User: The target is a HAD family hydrolase. Where does this 94-residue minibinder sit on it?

Target: MTNASSDTERNIFFDVDYTLLGVDGSLRPLAREILQRLVDDGHQLYIWSGNGIRWRDIRKHDLESLVIDCIEKPVSDYVNAVAIMDVKPDLVVDDDLEIVAALGGVWARTYYFPNSRDTGMEDIYRVIQEWAQHGLSDDPQFRAPSRSL

Starting binder: SRDERRLEKLREMVEQFVEFLEEEFGDISESKKNKIVRMFLAVYKAIVALFGEDDLDLDVDKFIKENFEGLSPDEAFEALVDIMRKLRRLRRRR

Modelled complex:
Amino acid sequence: MTNASSDTERNIFFDVDYTLLGVDGSLRPLAREILQRLVDDGHQLYIWSGNGIRWRDIRKHDLESLVIDCIEKPVSDYVNAVAIMDVKPDLVVDDDLEIVAALGGVWARTYYFPNSRDTGMEDIYRVIQEWAQHGLSDDPQFRAPSRSL
Amino acid sequence: SRDERRLEKLREMVEQFVEFLEEEFGDISESKKNKIVRMFLAVYKAIVALFGEDDLDLDVDKFIKENFEGLSPDEAFEALVDIMRKLRRLRRRR
């Protein structure tokens, strides 16, 4: 009996700096709404950062109820580091192409300075929806993992 | 308005730094440029955290001359990482 495909990729790991927050710590336009939509779609959201455990920033922006955990991001060697983690990403969202290309995910446009017209969160959501429906996306921001996980 | 002024200064610093990267490294990819800029911003934030607002006026031209002349993009990134490691050690020592 072949396994029926019922799996939607579930664990989505979001970077913080310049993905969700700008340089001044302000929240990217629509970030809360889009994270809420992803939770409503049935995804499990995690935060990871190279700058430690970011619960303070998550609480500051009232995102705590949308996020399962905040994790410290590995420094390097992402595939091997992820392999031994208790919870593994099915998709990462990050402005750093190196980690996105290694683990598979969405290469977010870098958000440095507050910009009320920024559409980056909407673009991220669209790509995640395509990935959730099809296992991949044709969007240039999408990257399949460098090796099968 | 102090926050607005600080944000404007940051924007100017980043613009100066990006201009340097584009001039010095020519055909640097957007990905590699962003990686270097992100690390520069991390270093800047670490400096601010250690030294307070009086150190917010980083002289970008001086910083570049002291740390980046003659380096490749990968070497420039590693130079920033080394600076970050030094700054983190200073913070741990109280």

Advisor: Mostly on loops. Binder helices 1 and 2 meet the target's hydrophobic Tyr18, Val23, Tyr112, Phe113 and Pro114, and helix 2 also reaches its acidic Asp95, Asp96 and Glu98. All structures and binding outcomes here are computed, not measured.

User: What do the binder swaps K35R and R38K do?

Advisor: Predicted binding is much stronger, and this mutant becomes the parent for further swaps. On helix 2, Arg35 keeps the salt bridge to target Glu98 and adds Asp96. Lys38 gives up Asp96, still pairs with Asp95, and lies against target Tyr112 as well as Tyr18. Either swap could be responsible.

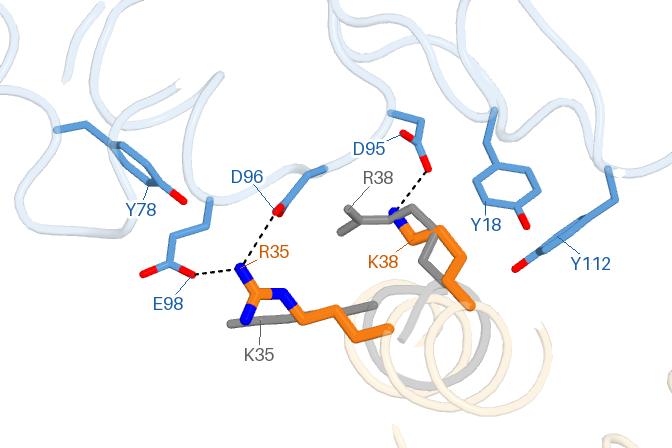
K35R and R38K, old side chains gray and new orange, with target Asp95, Asp96, Glu98 and Tyr112 in blue. These views use one predicted model apiece and draw its polar contacts as dashes; only those that persist from model to model count as bonds in the text.

User: And L41E with K45E?

Advisor: They are predicted to weaken binding greatly. In the parent, Leu41 nestles against target Tyr18, Val23 and Tyr112, while Lys45 hydrogen-bonds to Val23's backbone. The mutant cannot be placed reliably, perhaps because burying a charge in that patch is costly.

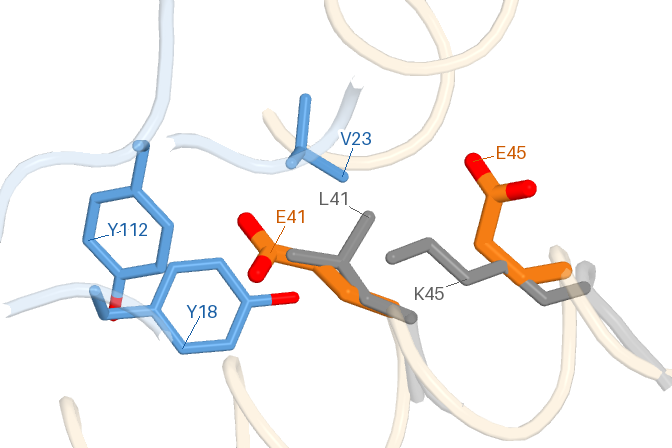
L41E and K45E overlaid on the parent's pose, near target Tyr18, Val23 and Tyr112.

User: What about N34M and K45T?

Advisor: Predicted binding is far weaker, with no dependable bound structure. Methionine lacks the amide of binder Asn34, which hydrogen-bonds to target Tyr112, and threonine may be too short to reach target Val23.

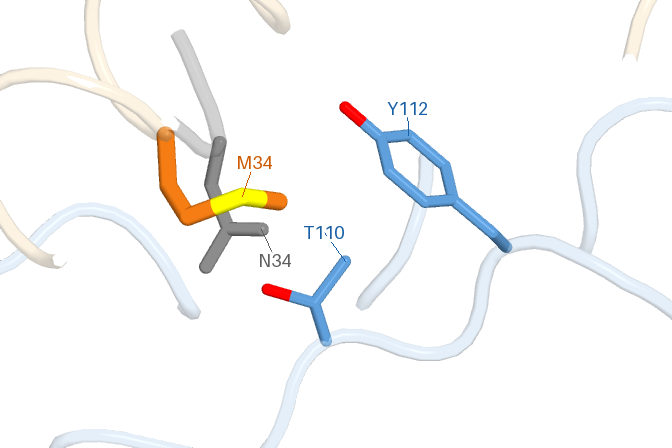
N34M beside target Thr110 and Tyr112.

User: How do R35Y, V37Y and L41W fare?

Advisor: This trio sharply weakens predicted binding and leaves the binder's placement uncertain. Tyrosine cannot reproduce Arg35's salt bridges, and large rings may not fit where Val37 and Leu41 meet target Tyr112.

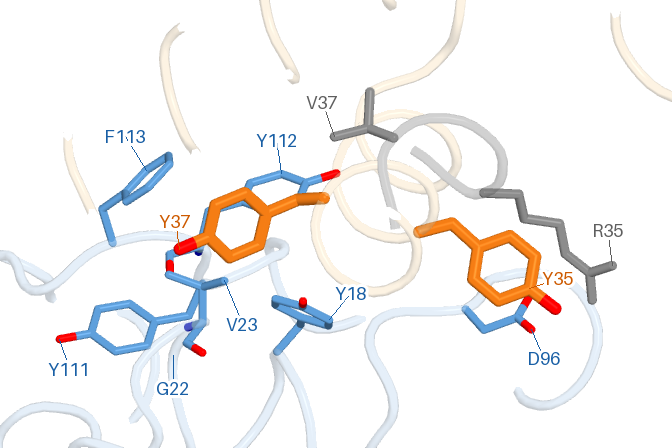
R35Y and V37Y overlaid on the parent's pose, near target Asp96 and Tyr112.

User: On helix 1, what about L7A and L10I?

Advisor: Binding is predicted to be much weaker. The parent's Leu7 rests on target Asp24 and Pro114, and its Leu10 on Val23 and Phe113. The new contacts are unclear, but alanine's short reach and isoleucine's different branching could both spoil that fit.

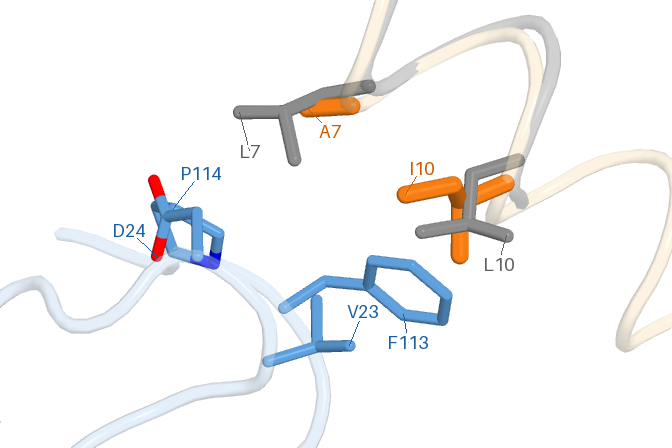
L7A and L10I overlaid on the parent's pose, near target Val23, Asp24, Phe113 and Pro114.

User: L10Y with K38R?

Advisor: Predicted binding weakens greatly, and no convincing arrangement emerges. Tyrosine may crowd target Val23 and Phe113, while arginine's broad tip may suit the space by target Tyr18 and Tyr112 less than lysine does.

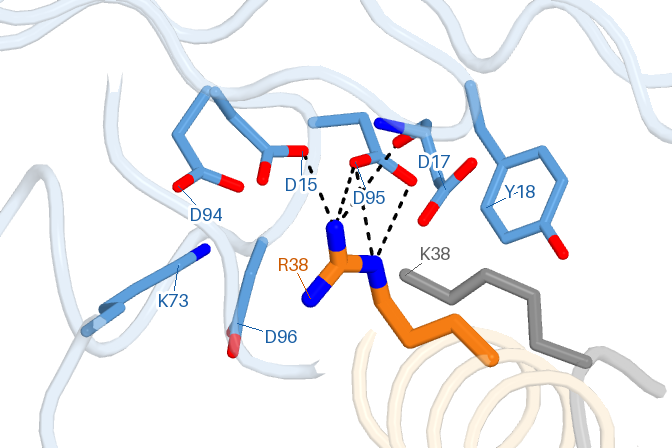
K38R among target Tyr18, Asp95 and Asp96.

User: What happens with L7R, V37F and K38W?

Advisor: They are predicted to weaken binding severely. The mutant's contacts are unresolved, though tryptophan cannot keep Lys38's salt bridge to target Asp95. The other swaps bring charge and bulk to positions facing target Pro114 and Tyr112, respectively.

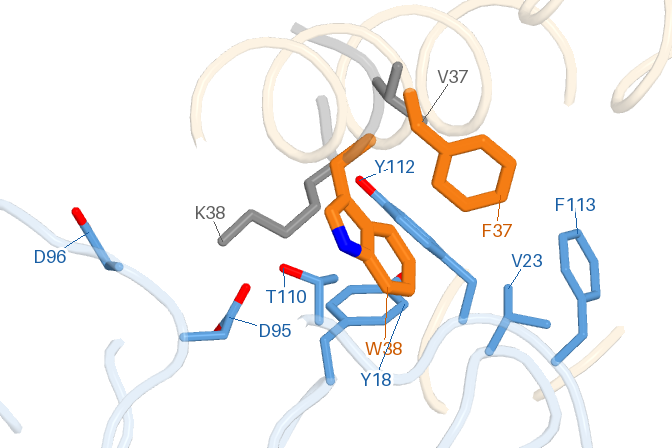
V37F and K38W overlaid on the parent's pose, near target Tyr18, Asp95 and Tyr112.

User: And R35K, K62L and M84R?

Advisor: Predicted binding is stronger, making this the new parent. Restored Lys35 pairs with target Glu98 but loses Asp96. Position 62, on helix 3, has no consistent target contact before or after, and Arg84, on helix 4, now just grazes target Asn51. These contacts do not explain the gain.

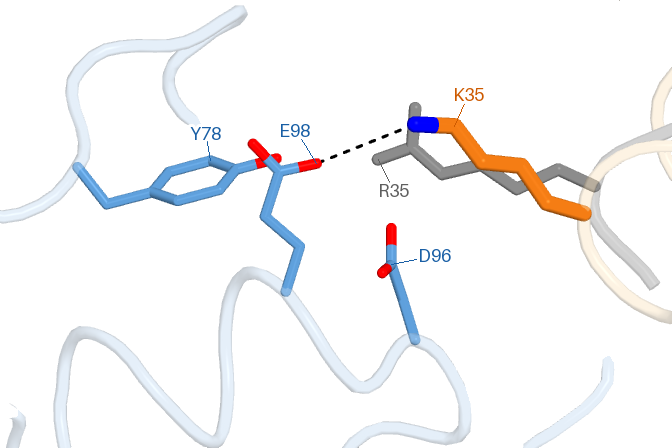
R35K beside target Tyr78, Asp96 and Glu98.

User: What do R11V and V37W do?

Advisor: They make predicted binding far weaker, with no trustworthy placement. Valine may fall short of target Phe113, which binder Arg11 lies against, and tryptophan may be too large beside target Tyr112.

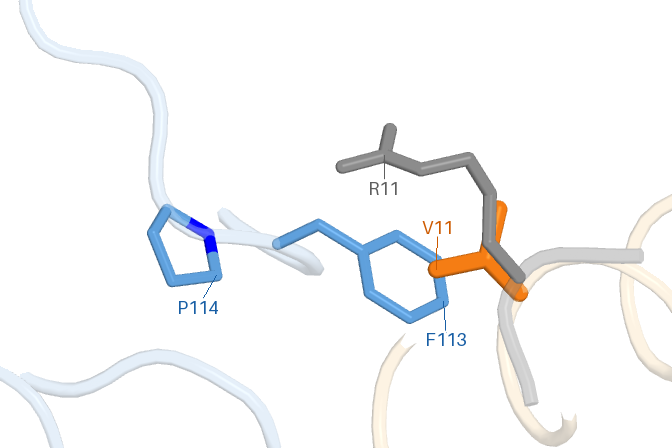
R11V overlaid on the parent's pose, near target Phe113 and Pro114.

User: How about M39Q with K45E?

Advisor: Predicted binding is essentially unchanged, and the parent stays. Neither residue at binder position 39 engages the target steadily. Glu45 loses the hydrogen bond to target Val23's backbone, so that bond seems dispensable. This casts suspicion on the swaps that accompany position 45 in earlier mutants, L41E and N34M, without isolating them.

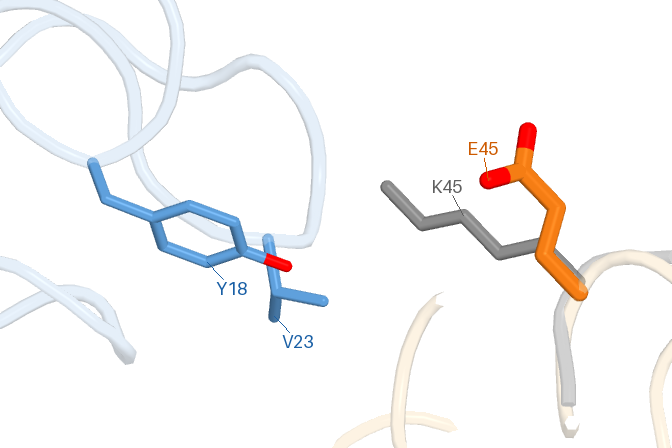
K45E near target Tyr18 and Val23.

User: L10K and V37L?

Advisor: The pair is predicted to weaken binding greatly. Lys10 only brushes target Val23, Asp24 and Phe113, suggesting lost hydrophobic packing, while Leu37 still meets Tyr112. Elsewhere, binder Asn34 loses its hydrogen bond to target Thr110, and Lys45 trades Val23's backbone for a salt bridge with target Asp17. Binder Arg84 gains a hydrogen bond to target Asn51.

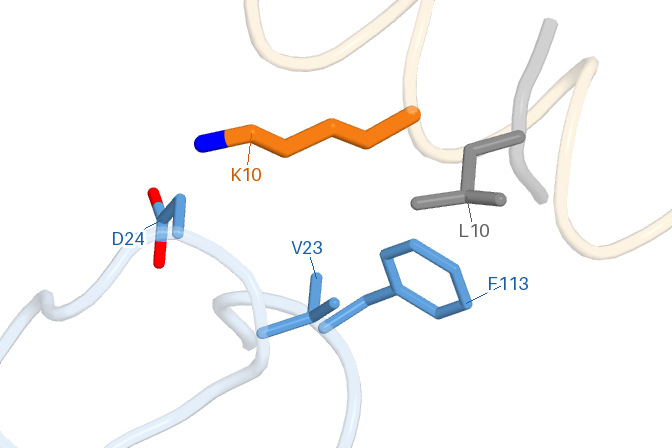
L10K beside target Val23, Asp24 and Phe113.

User: What about L7R, L10Y and K45F together?

Advisor: Predicted binding is much weaker, and the bound geometry is uncertain. Both leucines covering target Val23, Phe113 and Pro114 are replaced, plausibly disrupting helix 1's fit. Phenylalanine also cannot supply Lys45's hydrogen bond.

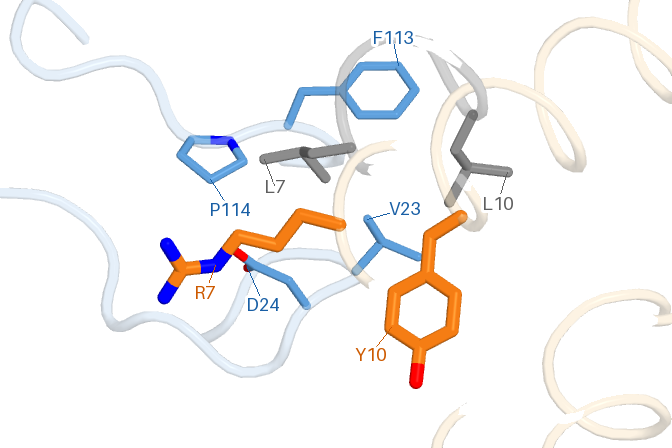
L7R and L10Y near target Val23, Asp24, Phe113 and Pro114.

User: And L7Y, K38F and K45I?

Advisor: These weaken predicted binding drastically, leaving no reliable contacts to read. The binder loses the lysines that reach target Asp95 and Val23, and Tyr7 may be too bulky beside target Pro114.

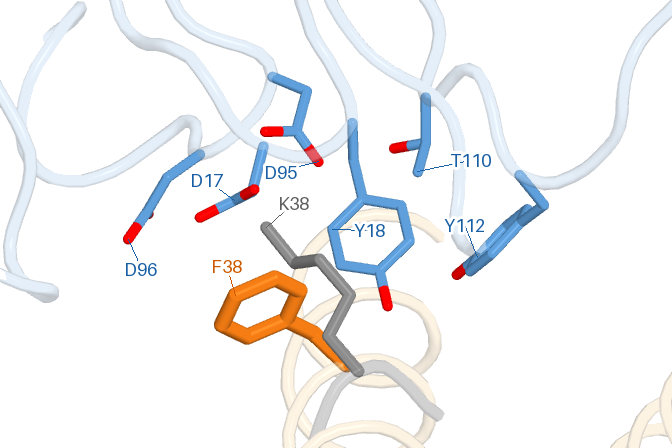
K38F overlaid on the parent's pose, near target Asp17, Tyr18, Asp95 and Tyr112.

User: What if K38F comes with K45E?

Advisor: Again predicted binding is far weaker, without a settled structure. Since K45E is tolerated alongside M39Q, the likelier cause is an uncharged ring facing target Asp95.

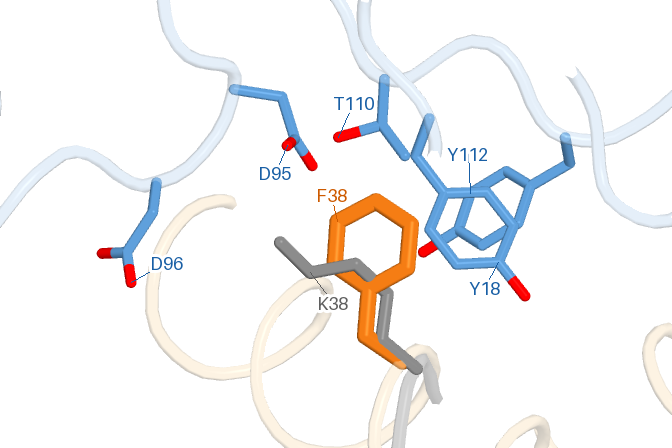
K38F overlaid on the parent's pose, beside target Asp95, Asp96 and Tyr112.

User: How do R11Y and S31F fare?

Advisor: Binding is predicted to be much weaker. Tyr11 retains the contact with target Phe113, and Phe31, on helix 2, touches target Glu98 as well as serine's partner Leu97. Binder Leu10, however, loses Phe113. The rings may shift the binder, though the contacts only partly explain so large a drop.

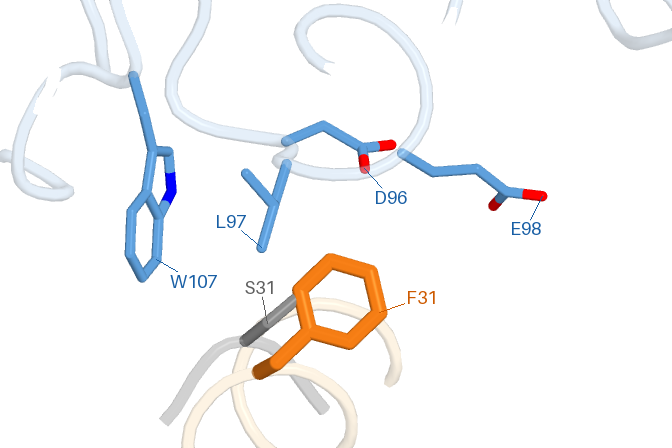
S31F near target Leu97, Glu98 and Trp107.

User: V37I with K38R?

Advisor: Predicted binding is weaker. Ile37 meets target Tyr112 as valine does. Arg38 adds a salt bridge to target Asp96 but loses lysine's contact with Tyr112, so an extra charge pair need not mean a better fit.

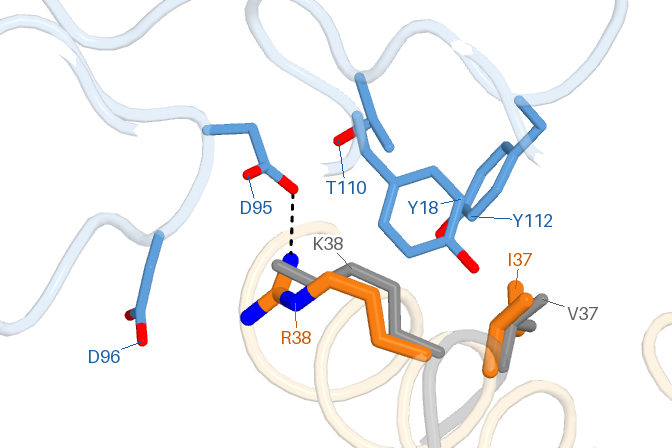
V37I and K38R among target Tyr18, Asp95, Asp96 and Tyr112.

User: And K38R with E53D?

Advisor: This too is predicted to weaken binding. Binder position 53, in a loop, has no lasting target contact either way. Arg38 keeps target Tyr18 and Asp95 but again loses Tyr112, suggesting that lysine's packing there matters.

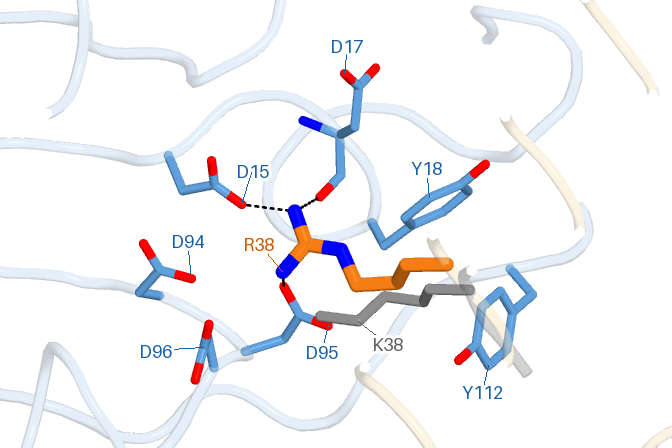
K38R beside target Tyr18, Asp95 and Tyr112.

User: Which design comes out best?

Advisor: The parent carrying R38K, K62L and M84R relative to the start. Its predicted binding is far stronger than the starting binder's, and its interface is modelled with confidence.

Best sequence: SRDERRLEKLREMVEQFVEFLEEEFGDISESKKNKIVKMFLAVYKAIVALFGEDDLDLDVDLFIKENFEGLSPDEAFEALVDIRRKLRRLRRRR

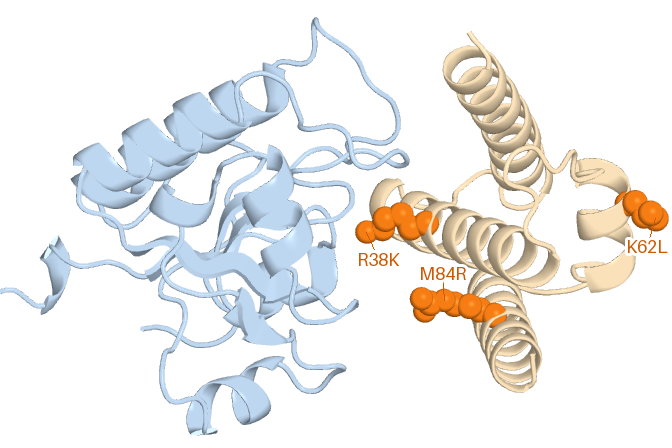
The whole complex, target pale blue and binder pale orange, with R38K, K62L and M84R as orange spheres.

User: What does this target want from a binder?

Advisor: Every mutant combines swaps, so individual preferences are inferred. On binder helix 1, the predictions favor Leu7 and Leu10, with Arg11 and Val14, to cover target Val23, Phe113 and Pro114. On helix 2, they favor compact Val37 against target Tyr112, hydrophobic Leu41 against Tyr18, Val23 and Tyr112, and Asn34 for hydrogen bonds to Thr110 and Tyr112.

The acidic patch suits positive side chains: binder Lys35 for Glu98, and especially Lys38, which pairs with Asp95 while lying against both target tyrosines. Binder position 45 appears more forgiving. The predictions disfavor replacing the interface leucines with charged residues, losing lysine at 38, and adding aromatic bulk along the contact face.